The surface that the binder covers on this target is a patch of strands and loops with one short helical stretch at its edge. Its greasy part is formed by F39, F53, P58, F89 and I126. Around this lie acidic residues, E40, D41, E56 and E132, and on one side a basic pair, K91 and R92. The target is an NTF2-related export protein from Mycosphaerellaceae, and the sequence shown may be one domain of it. The binder is a nanobody, numbered here simply by position along its chain. Every structure and every ranking in this account was computed; nothing was tested in the laboratory.

Target, NTF2-related export protein: MADPAATATPFLERYFTTFDFGSRATLEGFYTSSSRLTFEDTTCTGASEIVPFLFEAPKQLEHKRAKTVVDEIGSGGNLSVLVTGLLEFGKRGTTSKFATSLVLGRKEGGTDGEERWVILSQIISISFDGSEEVDMDD
Binder, starting nanobody: QVQLVESGGALVQPGGSLRLSCAASGFTFPPLMMRWYRQAPGKEREWVAGMWGGGSPASYEDSVKGRFTISRDDARNTVYLQMNSLKPEDTAVYYCNVLSRGRYWGQGTQVTVSS

In the starting model, L32, M33 and W52 of the binder covered the greasy patch, with W52 also hydrogen-bonding to the backbone of target F53. R35 and R103 formed salt bridges with E40, and R35 reached D41 as well. Y37 and W47, from the framework, also met D41. L99 lay against E40, I126 and F128, while the backbone of S100 hydrogen-bonded to S96. This nanobody was the first template, and each candidate below was compared with the template of its moment.

The first candidate carried R101K, in CDR3. Its predicted affinity was essentially unchanged, and the template stayed as it was. R101 had rested on target T94. K101 kept that contact and added S131 and E132, and its backbone hydrogen-bonded with the backbones of D129 and G130. Elsewhere, S100 lost its hydrogen bond to S96 and R103 its bond to the backbone of I126. Both side chains are long and positively charged, which may be why the exchange was tolerated.

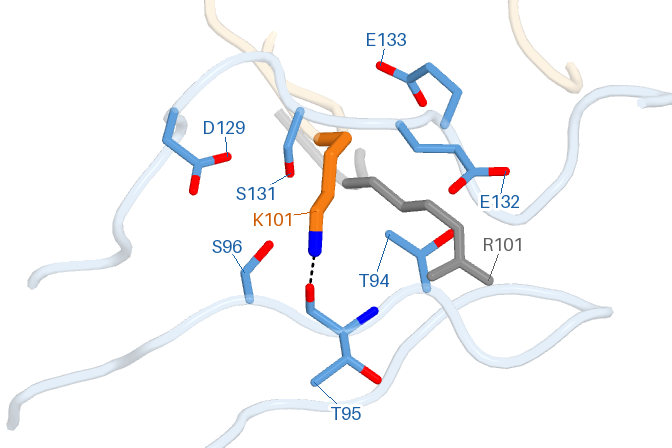
R101K, with the old side chain in gray, the new one in orange and target residues, including T94, S131 and E132, in blue. Each close-up shows one of several predicted models, with close polar atoms joined by dashes; a bond that most other predictions lack is treated as absent in the text.

At the same position, R101L came out behind in the prediction, so the template was kept. Leucine is greasy and uncharged, and the model gave L101 no settled place on the target, where arginine had lain against T94. The loss of positive charge close to acidic E132 is a plausible cause.

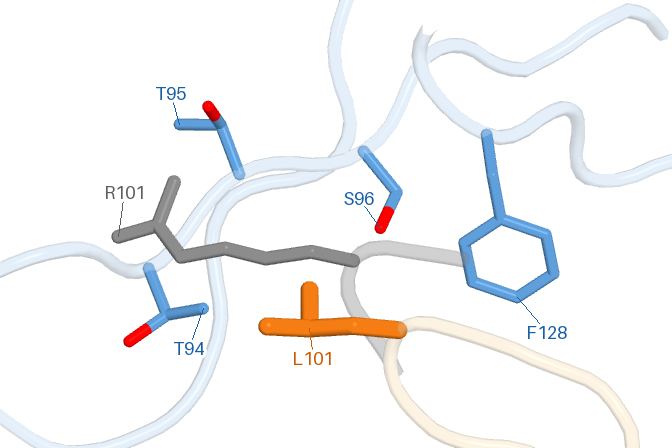
R101L, beside target residues T94, T95, S96 and F128.

T28L, in CDR1, was expected neither to help nor to hurt, and the template again stood. T28 had touched target R92, whereas L28 held no lasting contact. Giving up the touch seems to have cost little, perhaps because a small, uncharged side chain had little to offer an arginine.

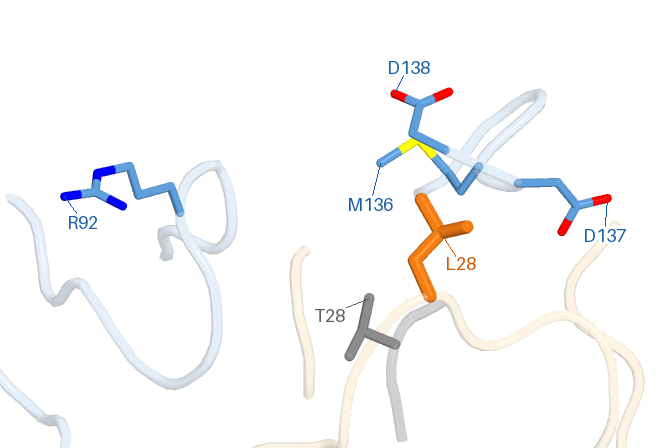
T28L, with target residues R92, M136, D137 and D138.

Y104N, near the end of CDR3, was predicted to weaken binding and was not carried forward. Y104 had only grazed target E133, and N104 could not be placed with confidence. So slight a contact does not explain the drop. The replacement did remove a large aromatic ring, which may have mattered to the loop itself, but the contacts do not show this.

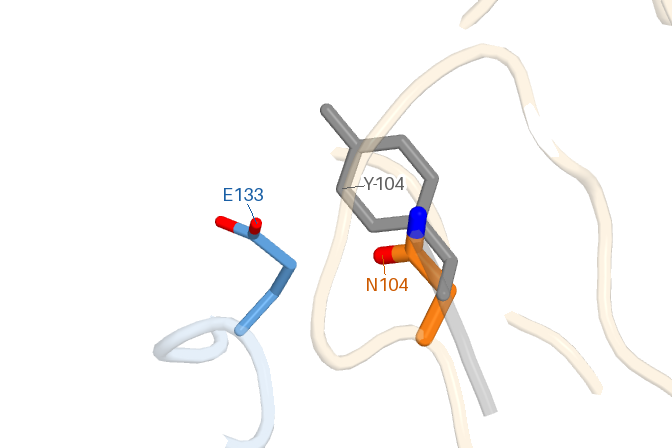
Y104N, laid onto the earlier design's pose, near target residue E133.

With L32M, in CDR1, predicted affinity was lower, and the template did not change. L32 had sat among target residues P58, F89 and I126, a wholly greasy setting. Methionine is greasy too, yet M32 found no reliable position there. Its longer, more flexible chain may suit the spot less well than compact leucine.

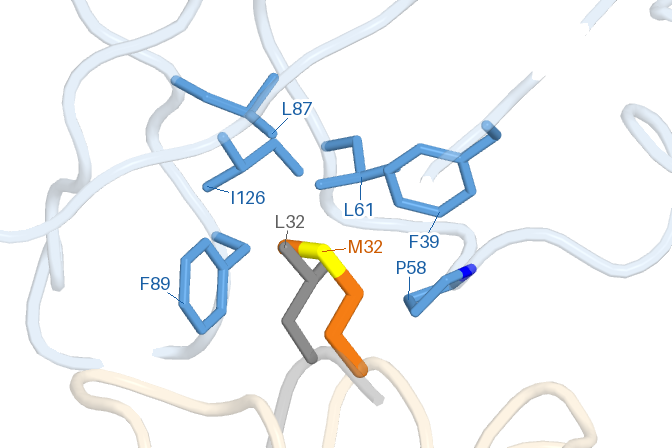
L32M, among target residues F39, P58, L61, L87, F89 and I126.

The next candidate combined two replacements, R35Y in CDR1 and Y104D in CDR3. It came out far behind in the prediction, and neither was kept. R35 had formed salt bridges with E40 and D41, which an uncharged tyrosine cannot replace. D104, meanwhile, put a negative charge where Y104 had grazed E133. Either change could plausibly hurt, and the pair cannot be separated here; neither new side chain was placed reliably.

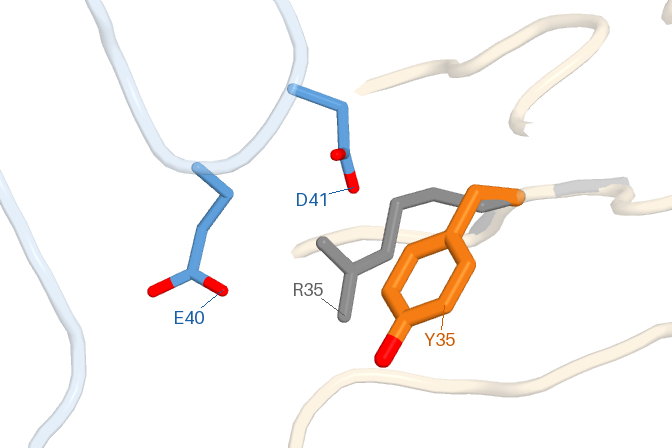
R35Y, laid onto the earlier design's pose, facing target residues E40 and D41.

R101Y returned to the CDR3 position already seen with lysine and leucine. It was predicted to weaken binding severely, and the template remained in place. The arginine's contact with T94 was not replaced by any dependable contact from Y101. Like leucine, tyrosine lacks the positive charge that arginine and lysine share, so the same inference fits all three variants.

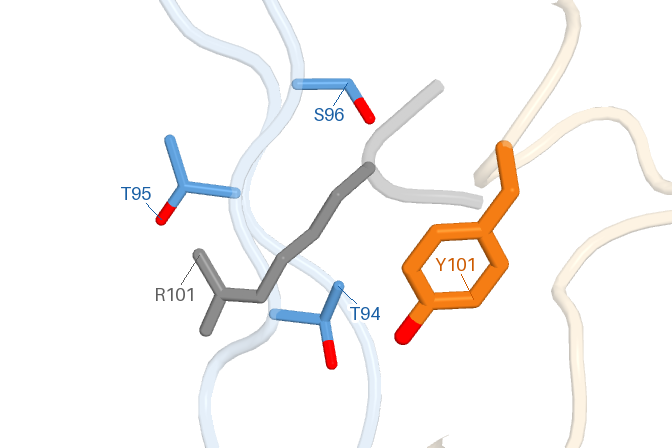
R101Y, laid onto the earlier design's pose, by target residues T94, T95 and S96.

Another paired candidate held G55N, in CDR2, and Y104D, in CDR3. Its predicted affinity was much lower, and both replacements were dropped. G55 had made only a marginal contact with target E56, and Y104 an equally marginal one with E133. Neither N55 nor D104 settled in the model. An added negative charge near E133 is a reasonable suspect, but the larger side chain at position 55 could equally have contributed.

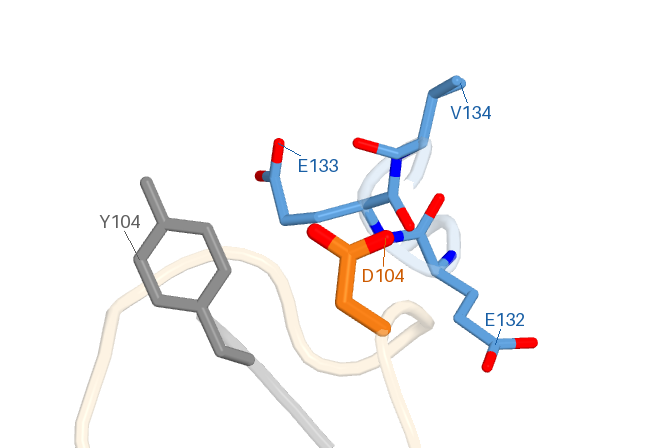
Y104D, laid onto the earlier design's pose, near target residues E132, E133 and V134.

R103E, in CDR3, was expected to hurt, and the template was retained. R103 had paired with E40 in a salt bridge, hydrogen-bonded to the backbone of I126 and lain against F128. E103 had no trustworthy placement. The replacement reversed the charge, setting one acid towards another, and repulsion from E40 is the likeliest reason for the loss.

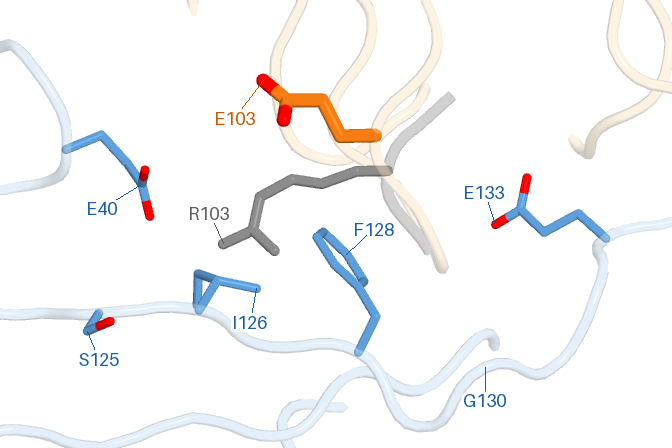
R103E, with target residues including E40, I126 and F128.

Two replacements then arrived together, P30D in CDR1 and S56T in CDR2. This candidate came out ahead in the prediction and became the new template, carrying both. P30 had made no lasting contact, while D30 lay against target T94 and hydrogen-bonded to it. Position 56 merely brushed target E56 before and after. The new polar contact makes D30 an appealing explanation, but since the two changes came together, the gain cannot be assigned to either.

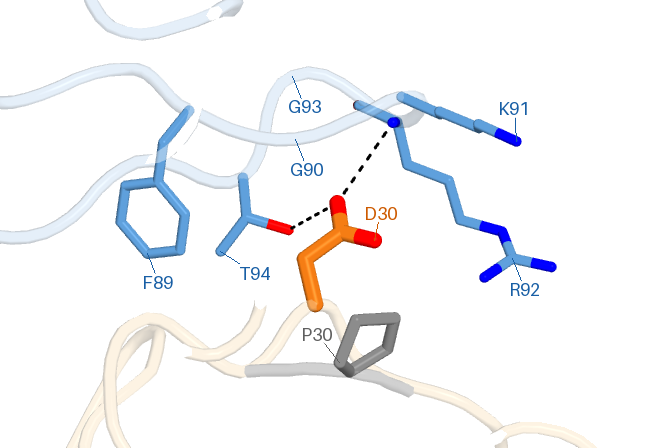
P30D, with the old binder laid onto the new pose, around target residues F89 to T94.

On this new template, L99G in CDR3 was predicted to weaken binding greatly, and it was not adopted. L99 had lain against E40 and I126. Glycine has no side chain with which to cover them, and G99 was not confidently placed. Lost greasy contact, perhaps along with a looser loop, would account for the result.

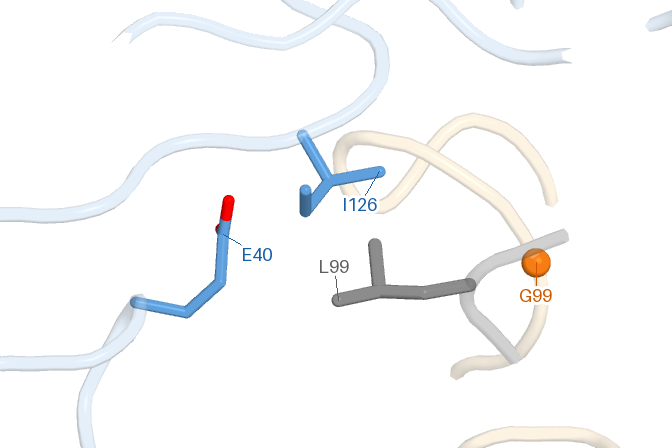
L99G, laid onto the earlier design's pose, opposite target residues E40 and I126.

P57S, in CDR2, was predicted to strengthen binding, and the template now took it up. P57 had rested against target E56, while S57 scarcely met it. The gain appeared next door: the binder's T56 now hydrogen-bonded to the target's E56 through both its backbone and its side chain, and R103 regained contact with F128. Proline is rigid, so its removal may have let the neighboring threonine settle into these bonds.

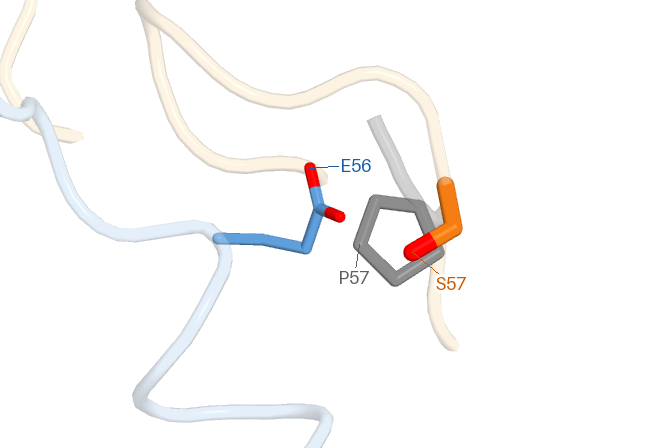
P57S, beside target residue E56.

In CDR1, P31Y gave a higher predicted affinity, and it too was carried forward. Y31 itself did little, just reaching P58 and F89 where P31 had just reached F89. Its neighbors changed more. The backbone of F29 gained a hydrogen bond to R92, F29 came to rest on T94, and D30 now lay against F89. T28 and W105 lost their contacts with R92 and E133. Swapping out another rigid proline may have allowed the loop to adjust, though the contacts only suggest this.

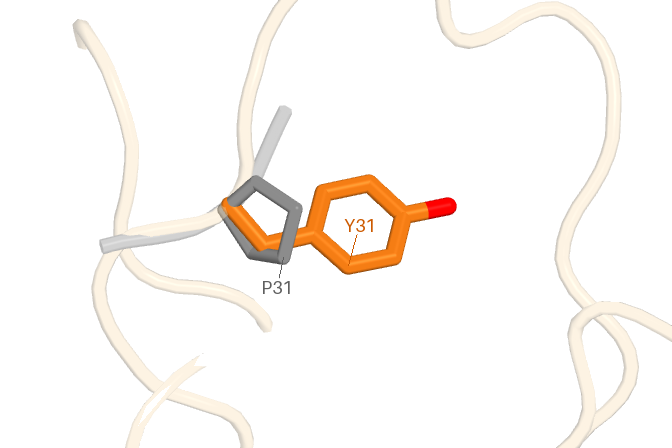
P31Y, shown without target residues because none lies close enough to be drawn.

D30W tested position 30 alone, and it came out far behind in the prediction; the template was untouched. By this stage D30 was heavily engaged. Its side chain hydrogen-bonded to T94 and to the backbones of K91 and R92, its backbone also bonded to T94, and it lay against F89, G90 and R92. W30 had no dependable pose. Tryptophan is bulky and carries no negative charge to complement this basic edge, which probably explains the loss.

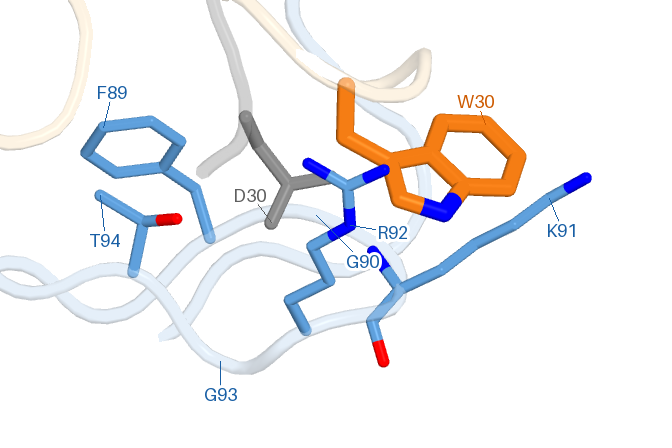
D30W, laid onto the earlier design's pose, among target residues F89 to T94.

S100A, in CDR3, looks mild on paper, but it was predicted to weaken binding sharply and was rejected. The template's S100 had hydrogen-bonded to S96 through its backbone, and A100 only brushed F89 and F128. F29 also lost its contacts with R92 and T94, and D30 its contact with F89, while S57 gained one with E56. Alanine still has a backbone able to hydrogen-bond, so the missing hydroxyl does not directly explain the lost bond. A shift of the loop is possible, but remains a guess.

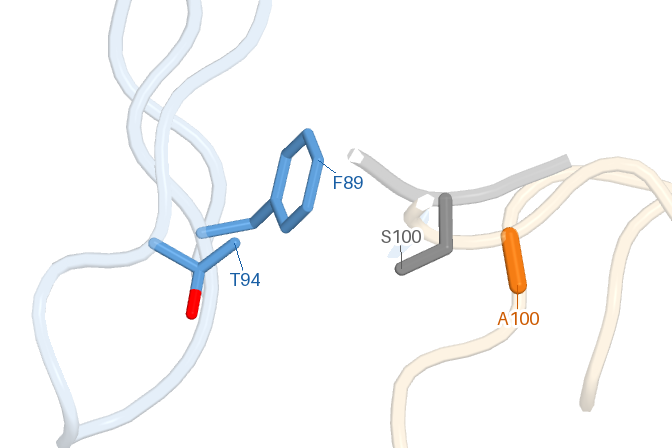
S100A, with target residues F89 and T94.

D30Y was likewise expected to hurt badly, and the template stood. The aspartate's bonds to T94 and to the backbones of K91 and R92 were again left without a confident substitute. Tyrosine has a hydroxyl and can hydrogen-bond, so polarity alone was evidently not enough. Like tryptophan, it is large, aromatic and uncharged, and the same inference serves for both.

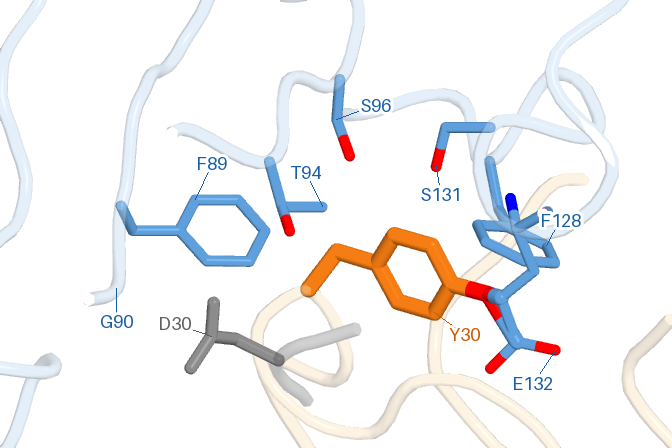
D30Y, with target residues including F89, T94, F128 and E132.

The best design overall was therefore the template that had taken up P31Y. It differs from the starting nanobody by P30D, P31Y, S56T and P57S, and its predicted affinity was far higher. The model of its interface deserves only moderate confidence.

Best design, nanobody: QVQLVESGGALVQPGGSLRLSCAASGFTFDYLMMRWYRQAPGKEREWVAGMWGGGTSASYEDSVKGRFTISRDDARNTVYLQMNSLKPEDTAVYYCNVLSRGRYWGQGTQVTVSS

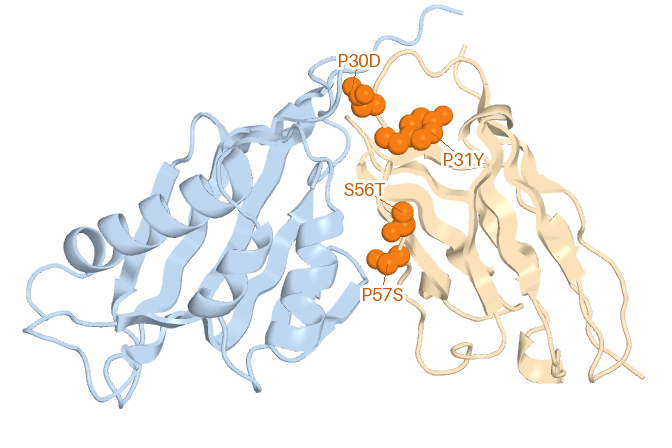
The whole complex, with the target in pale blue, the binder in pale orange, and the side chains of D30, Y31, T56 and S57 as orange spheres.

Taken together, the predictions favor a binder that matches each part of this surface in kind. Facing the acidic residues E40 and D41, they favor positive charge. Reversing it at position 103 was costly, and R35 probably matters for the same reason, although it was replaced only alongside Y104D. Position 101 also favors a long, positively charged side chain: lysine served as well as arginine, while leucine and tyrosine did not.

Over the greasy patch, position 32 favors leucine even over methionine, and position 99 needs a real side chain, with leucine the proven choice in the model and glycine a poor one. M33 and W52 cover F39 and F53 in the same region, but neither was varied, so their importance is inferred from contacts alone.

Beside K91, R92 and T94, position 30 favors a compact, negatively charged aspartate over large aromatic residues. Its first gain, however, was shared with S56T. Serine is worth keeping at position 100, for reasons the contacts leave unclear. In CDR2, threonine at 56 followed by serine at 57 is the favored pairing opposite E56, and tyrosine suits position 31 better than proline, seemingly through its neighbors.

Position 28 appears forgiving. Y104 is best left alone: asparagine was unfavorable there, and aspartate appeared only in paired candidates that fared badly, one of which also altered G55. Above all, the predictions advise against placing acids near E40, stripping charge from position 101 or crowding position 30 with a bulky ring.